# Side-chain recognition at the surface of a Roadblock/LAMTOR2 domain

The target is a Roadblock/LAMTOR2 domain-containing protein from Cyanophyceae, the cyanobacteria. Its binding site combines an exposed β-strand, a leucine-rich helical surface and the neighbouring loops.

Target sequence, possibly one domain of the protein: MLYSNAVVGAAIFDLNGLPKEYFTTPEDDDMSWVQTIFQALGLRSLLMSSLQLEGFHHATILGTNYSAVVIKQKAHYVALLIQPQTAIDASFIEWTQTFESGELQSNPRFHLA

Starting design, a 63-residue minibinder: NPPVKVYRLAFVDDDGFTFRIAAEKAVETGEVVVRRVTKNRPLTDRMRRFAEFVAKIIVAGKD

Here is the predicted structure of the unmutated complex.
């Protein structure tokens, strides 16, 4: 199953939360969600301390339109904007842990912003 | 009842601890109300209030 078909936008952030790469589709050319993720990652140490989290594995935001997943990989954070009604289950999250931005660079649906 | 957009947020740490927030955003005003906060461990009032504040920021920025 190709989970990447559900992705309509992606952003890569360094471990300090600074945005490094953006990938858009015609469905998502409004980058406001990236700014929201940037703000949340800028508060990450406070979030971890105040919520008593042991590290950061992932976060999901399920909205009525699009959903988002933020996952921590070894060298960066990846934020994915997901088409509506997509099930974001454990298998989807496992896929995001192996996600590489090179998959999007070769995909004609995406444009590096 | 005024129309709202419903959001569900989940944060998961490396140990599998999960923190979930149910929030509503008013369509006309953009006001965000946190309806429920659940976690698989106890929350202090300070932790709950901070989590609600962060959830409101996240929801306010998302369309």

None of these binders has been made or assayed; all structures and binding outcomes are computed. Each variant is built on, and compared with, the best design so far, called the incumbent. Residues belong to the binder unless assigned to the target.

## The helix face and the paired strand

Predicted binding by the Phe50→Pro variant resembles that of the incumbent, here the starting design. From the binder's helix, Phe50 lies against target Leu46, Leu47 and Ser50. Proline keeps only the serine contact, but Phe11 now reaches target Leu47 and may compensate.

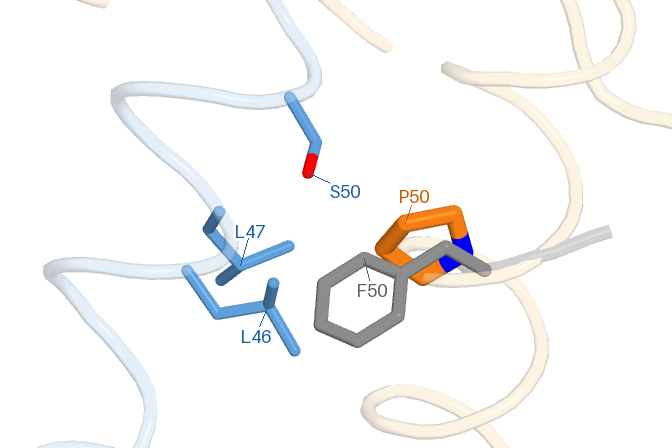
Phe50→Pro beside target Leu46, Leu47 and Ser50, with the old side chain gray, the new one orange and target residues blue. Here and below, any dashes link polar atoms that lie close in one sampled model; only those that persist from model to model count as bonds in the text.

Predicted affinity for the Val12→His variant stays about the same. Both residues, in the first strand, rest against target His58 and form backbone hydrogen bonds with target His57 and His58. Such main-chain pairing probably explains the tolerance.

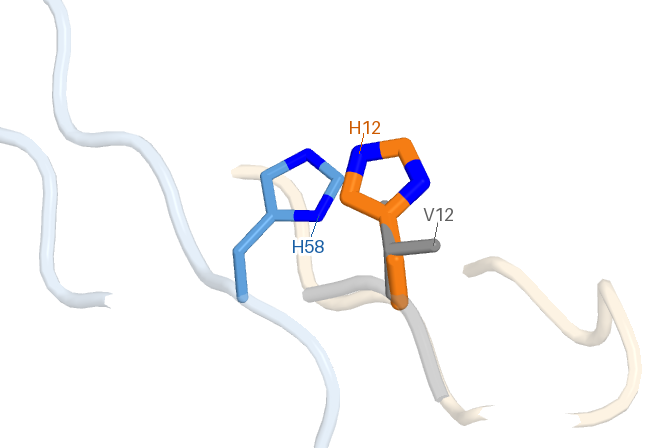
Val12→His beside target His58.

All told, the Arg8→Ser/Phe19→Leu variant is expected to bind much like the starting design, which remains the incumbent. Ser8 preserves the backbone bond to target Leu62. In the second strand, Leu19 largely withdraws from target Leu51, while in the helix Val54 picks up target Leu43.

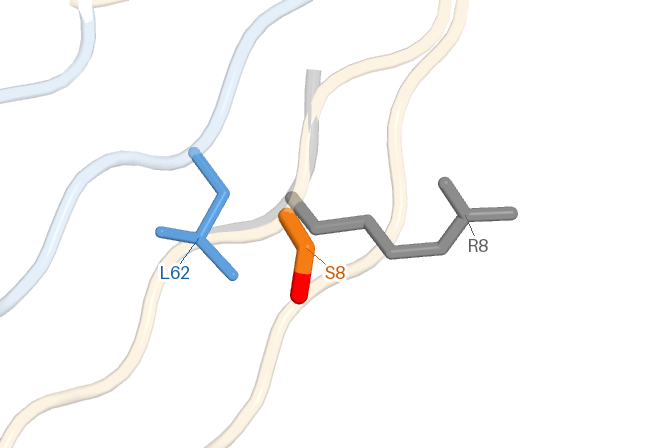
Arg8→Ser beside target Leu62.

## The C-terminal tail and the first strand

Compared with the incumbent, the binder carrying Lys62→Phe shows a large gain in predicted affinity. In the tail beyond the helix, lysine only grazes target Thr36 and Tyr66. Phenylalanine settles among target Trp33, Ile61, Tyr66, Ser67, Ala68 and Leu81, a mostly nonpolar pocket that plausibly suits a ring far better than a charge. The edit is carried forward.

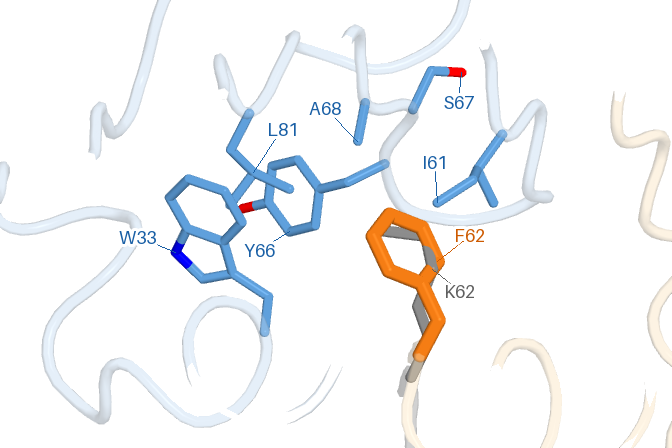
Lys62→Phe among target Trp33, Ile61, Tyr66, Ser67, Ala68 and Leu81.

Modelled binding by the Tyr7→Lys/Phe17→His variant falls far behind the incumbent's. Tyr7 covers target Gly63, and Phe17, in the second strand, meets target Leu53; their replacements scarcely reach these partners. New contacts elsewhere, including a backbone bond from Asp63 to target Thr64, apparently cannot compensate.

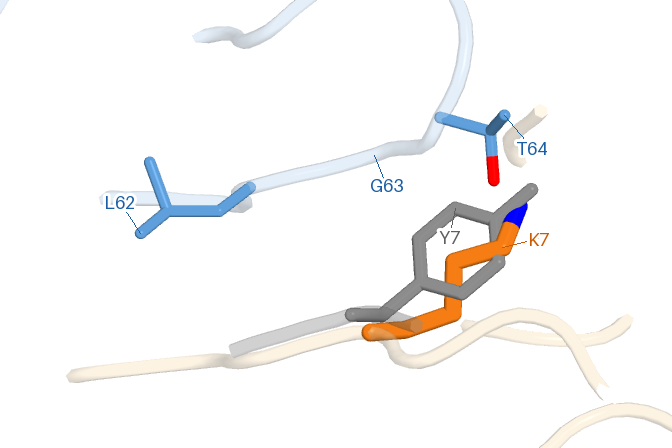
Tyr7→Lys near target Leu62, Gly63 and Thr64.

Predicted affinity for the Leu9→Asp/Phe62→Ile variant drops steeply. The complex cannot be modelled reliably, so the new contacts are unknown. A first-strand charge near target Ile61 and removal of the pocket's ring are both possible causes.

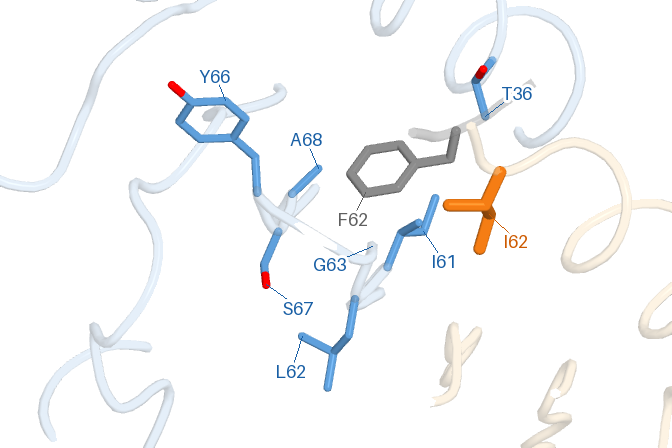
Phe62→Ile near target Ile61, Tyr66 and Ala68.

## The helix, the sheet and the turn between strands

Overall, the Phe50→Lys variant is predicted to bind about as well as the incumbent. Like proline, lysine gives up target Leu46 and Leu47 but retains target Ser50, while Ile57 gains target Leu43. The ring at position 50 seems dispensable.

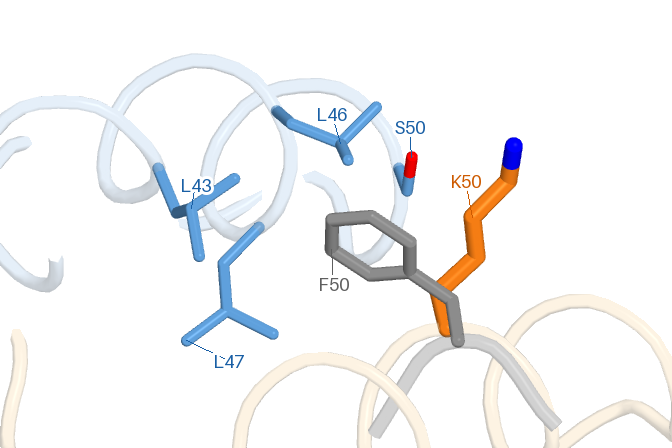
Phe50→Lys facing target Leu43, Leu46, Leu47 and Ser50.

Relative to the incumbent, the binder carrying Asp15→Asn/Met47→Asn shows essentially no change in computed affinity. In the turn after the first strand, Asn15 replaces a like-charge encounter with target Glu54 by a hydrogen bond. In the helix, Asn47 trades contact with target Leu51 for a hydrogen bond to the backbone of target Ser50. The effects may cancel, or both may be small.

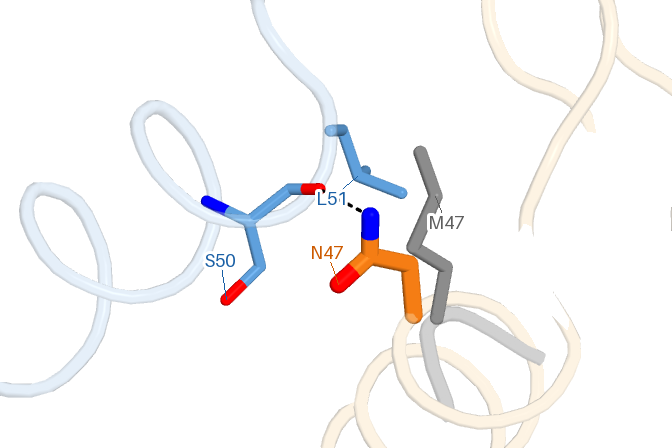
Met47→Asn beside target Ser50 and Leu51.

Predicted binding by the Phe11→Gly/Phe19→Trp variant trails the incumbent's by a wide margin. Glycine removes a first-strand ring that touches target Leu47 and Ala59. Trp19 reaches both, along with target Leu51 and Leu53, yet Phe50, Ile58 and Phe62 each lose a partner. Glycine may loosen the strand, or tryptophan may crowd the helix.

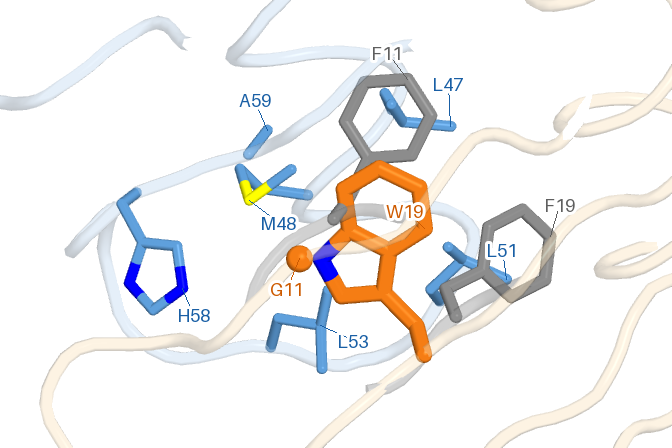
Phe11→Gly/Phe19→Trp near target Leu47, Leu51, Leu53 and Ala59.

Computed affinity for the Asp14→Ala variant goes down. This turn residue's backbone bond moves from target Glu54 to target Gly55, and Asp13 no longer leans on the glutamate. Aspartate, common in turns, may hold a better-fitting loop shape.

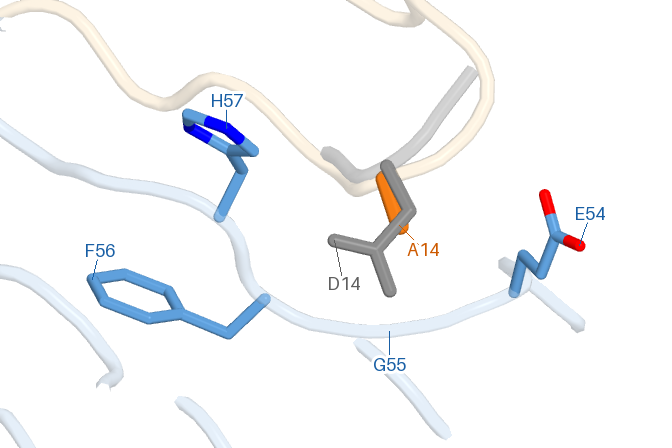
Asp14→Ala beside target Glu54, Gly55, Phe56 and His57.

On balance, the Tyr7→Ser variant is predicted to bind more weakly. Target Gly63, lacking a side chain, exposes backbone that a flat ring can cover but serine can hardly reach. This single edit suggests that losing tyrosine also contributes to the Tyr7→Lys/Phe17→His result. The incumbent still carries only Lys62→Phe.

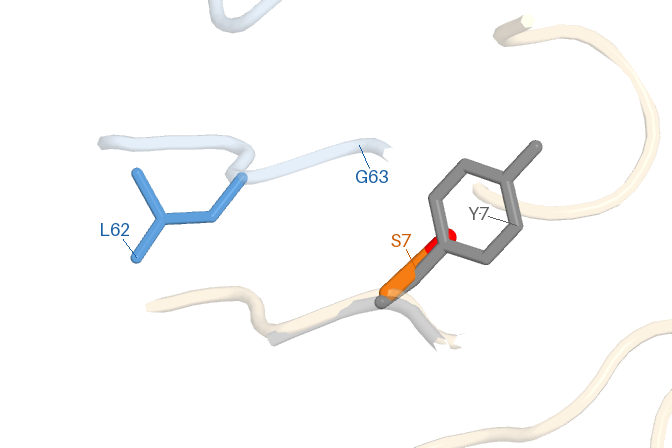
Tyr7→Ser beside target Leu62 and Gly63.

## The leucine-rich surface and the tail

Against the incumbent, the binder carrying Phe17→Val/Phe50→Thr shows a gain in predicted affinity. Val17 maintains contact with target Leu53. Thr50 keeps target Leu46 and Ser50 and exchanges target Leu47 for Leu51. Compact side chains may fit this surface more easily, though neither edit can be credited alone. Both are carried forward.

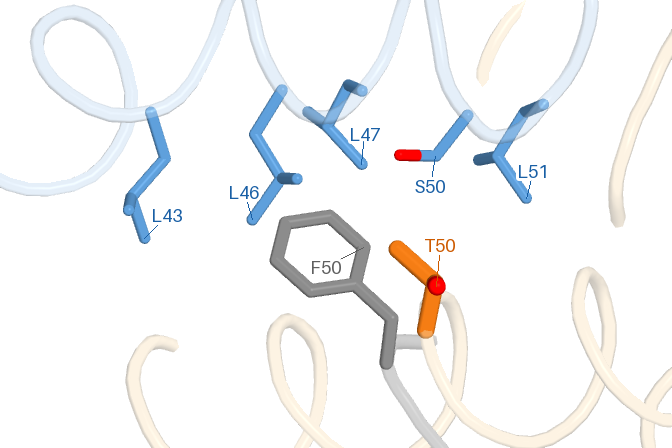
Phe50→Thr facing target Leu46, Leu47, Ser50 and Leu51.

Modelled binding by the Met47→Ser/Phe62→Asn variant lags far behind that of the new incumbent. Ser47 all but loses methionine's contacts with target Leu51 and Gln52, and the small, polar Asn62 leaves the pocket unfilled. Since position 47 accepts asparagine in another pair of edits, the missing ring is the likelier cause.

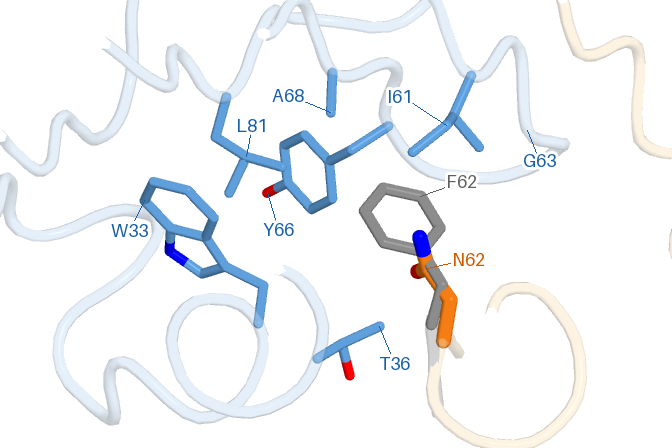
Phe62→Asn near target Trp33, Ile61, Tyr66 and Leu81.

Predicted affinity for the Thr50→Ile variant holds roughly steady. Both side chains touch target Leu46, Ser50 and Leu51, so the hydroxyl appears unnecessary. Threonine stays.

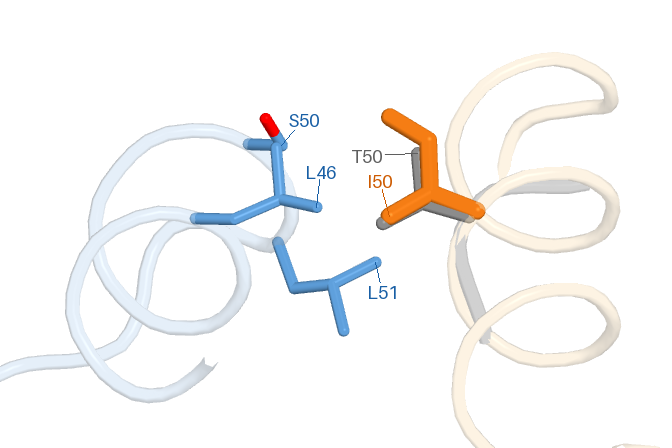
Thr50→Ile beside target Leu46, Ser50 and Leu51.

All told, the Phe19→Val/Asp63→Gln variant is expected to bind more strongly. Val19 keeps target Leu51 but releases target Leu53, and Ala51 in the helix now meets target Leu51 too. The terminal Gln63 only skims target Asp30, Ser32 and Asn65, while Asp15 loses contact with target Glu54. Closer helix packing or reduced charge repulsion could be responsible. Both edits join the incumbent.

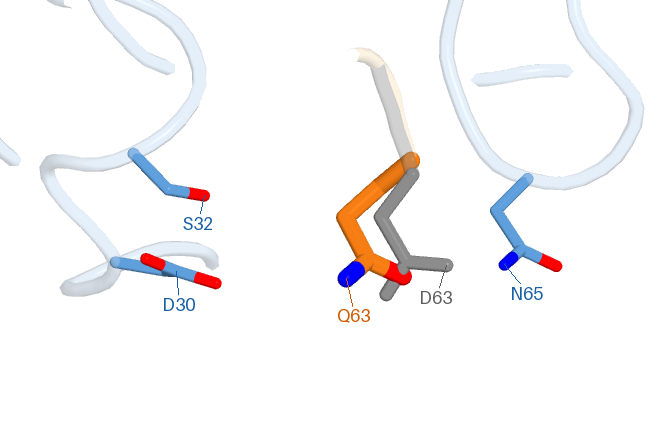
Asp63→Gln near target Asp30, Ser32 and Asn65.

Compared with this incumbent, the binder carrying Arg8→Tyr/Val54→Phe shows no appreciable change in predicted affinity. Tyr8 retains the backbone bond and packing with target Leu62. In the helix, Phe54 adds target Leu46 to valine's partners, target Leu43 and Leu47. However, Thr50 loses target Leu46 and Ala51 loses target Leu51, so the bulk seems mainly to redistribute contacts. Neither edit is kept.

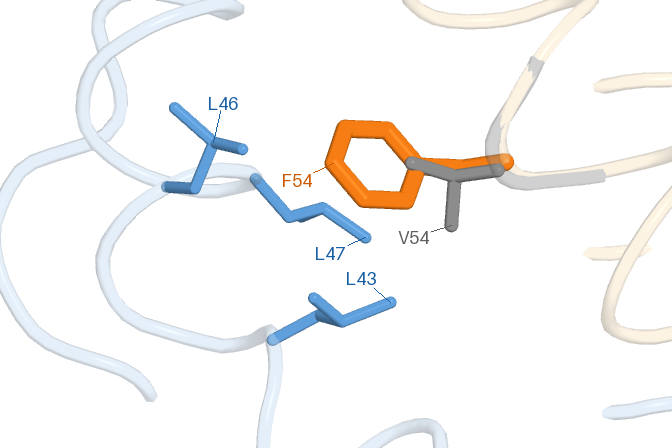
Val54→Phe facing target Leu43, Leu46 and Leu47.

## The target loops flanking the paired strand

Computed binding by the Asp14→Ser/Lys39→Trp variant trails that of the incumbent. Ser14 keeps the backbone bond to target Glu54 and adds one to target Gly55. In the third strand, Trp39 lies against target Leu51 and Leu53 but forfeits lysine's hydrogen bond to the backbone of the former. Met47, Ala51 and Val54 also lose contacts. Either an altered turn or the bulky indole could be the cause.

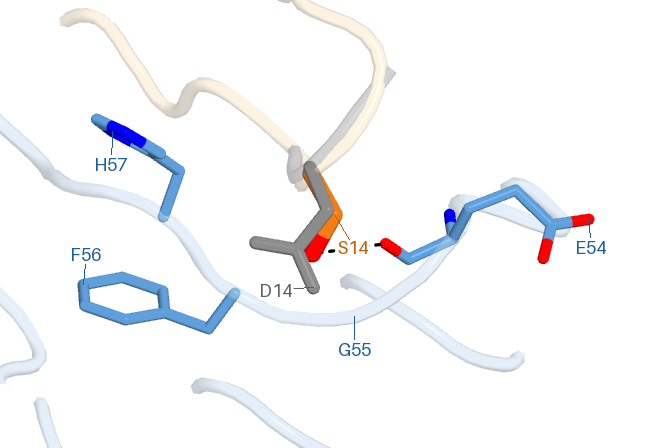
Asp14→Ser beside target Glu54, Gly55, Phe56 and His57.

Predicted affinity for the Asp13→Glu variant declines. At the end of the first strand, glutamate still touches target Leu53 and bonds to the backbone of target Glu54. It no longer nestles against the latter, however, and Asp14 loses its backbone bond there. With charge unchanged, the extra length is the probable fault.

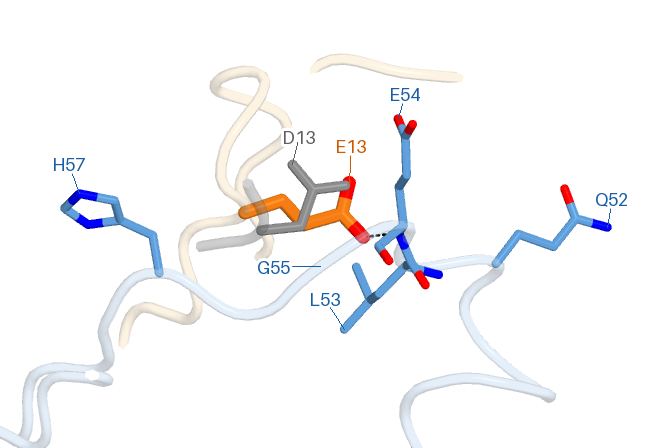
Asp13→Glu near target Leu53, Glu54 and Gly55.

Overall, the Lys5→Glu/Phe62→Asp variant is predicted to bind more weakly. Early in the first strand, Glu5 swaps contact with target Thr64 for a hydrogen bond to target Asn65. Asp62 abandons the pocket and merely brushes target Gln35, presumably because burying a carboxylate is costly. Arg8 and Ile58 lose packing contacts, and Gly61 loses its hydrogen bond to target Thr36.

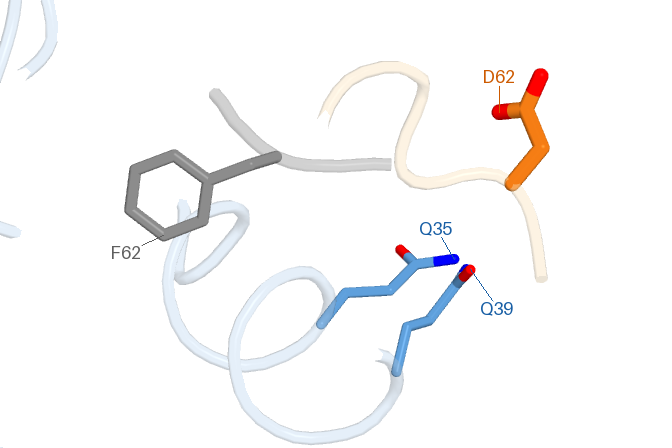
Phe62→Asp near target Gln35 and Gln39, with the old binder superimposed on the new pose.

## The interface as a whole

The best design combines Phe17→Val/Phe19→Val/Phe50→Thr/Lys62→Phe/Asp63→Gln. Its predicted binding far exceeds that of the starting design, and its interface is modelled with confidence.

Final sequence: NPPVKVYRLAFVDDDGVTVRIAAEKAVETGEVVVRRVTKNRPLTDRMRRTAEFVAKIIVAGFQ

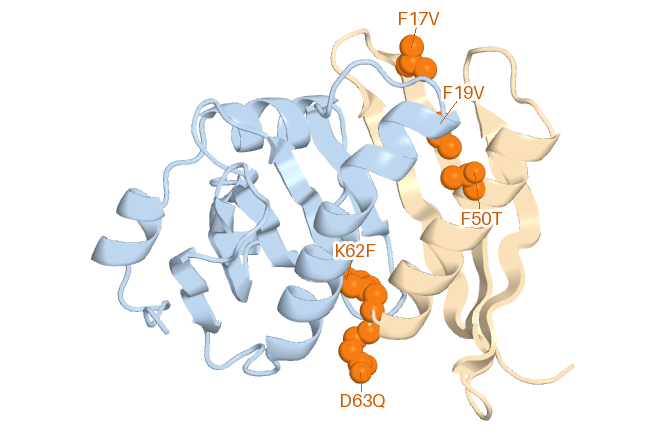
The final complex, with the target pale blue, the binder pale orange and side chains that differ from the start as orange spheres.

The predictions favor a binder that pairs its backbone with the target through positions 8, 10, 12 and 14, and lays nonpolar helix residues such as Val54, Ile57 and Ile58 against the target's helical surface. The clearest side-chain preference is phenylalanine at 62, filling the pocket around target Trp33 and Tyr66. Tyrosine is favored at 7, and aspartate at 13 and 14. Leu9, Phe11 and Lys39 are prudent to retain, although the evidence comes only from paired edits.

Valines at 17 and 19 and a neutral residue at 63 are favored in the combinations tried, while positions 8, 12 and 50 tolerate different side chains. The predictions argue against polar or charged residues at 62, removing the ring at 7, lengthening the side chain at 13 and replacing the aspartate in the turn at 14.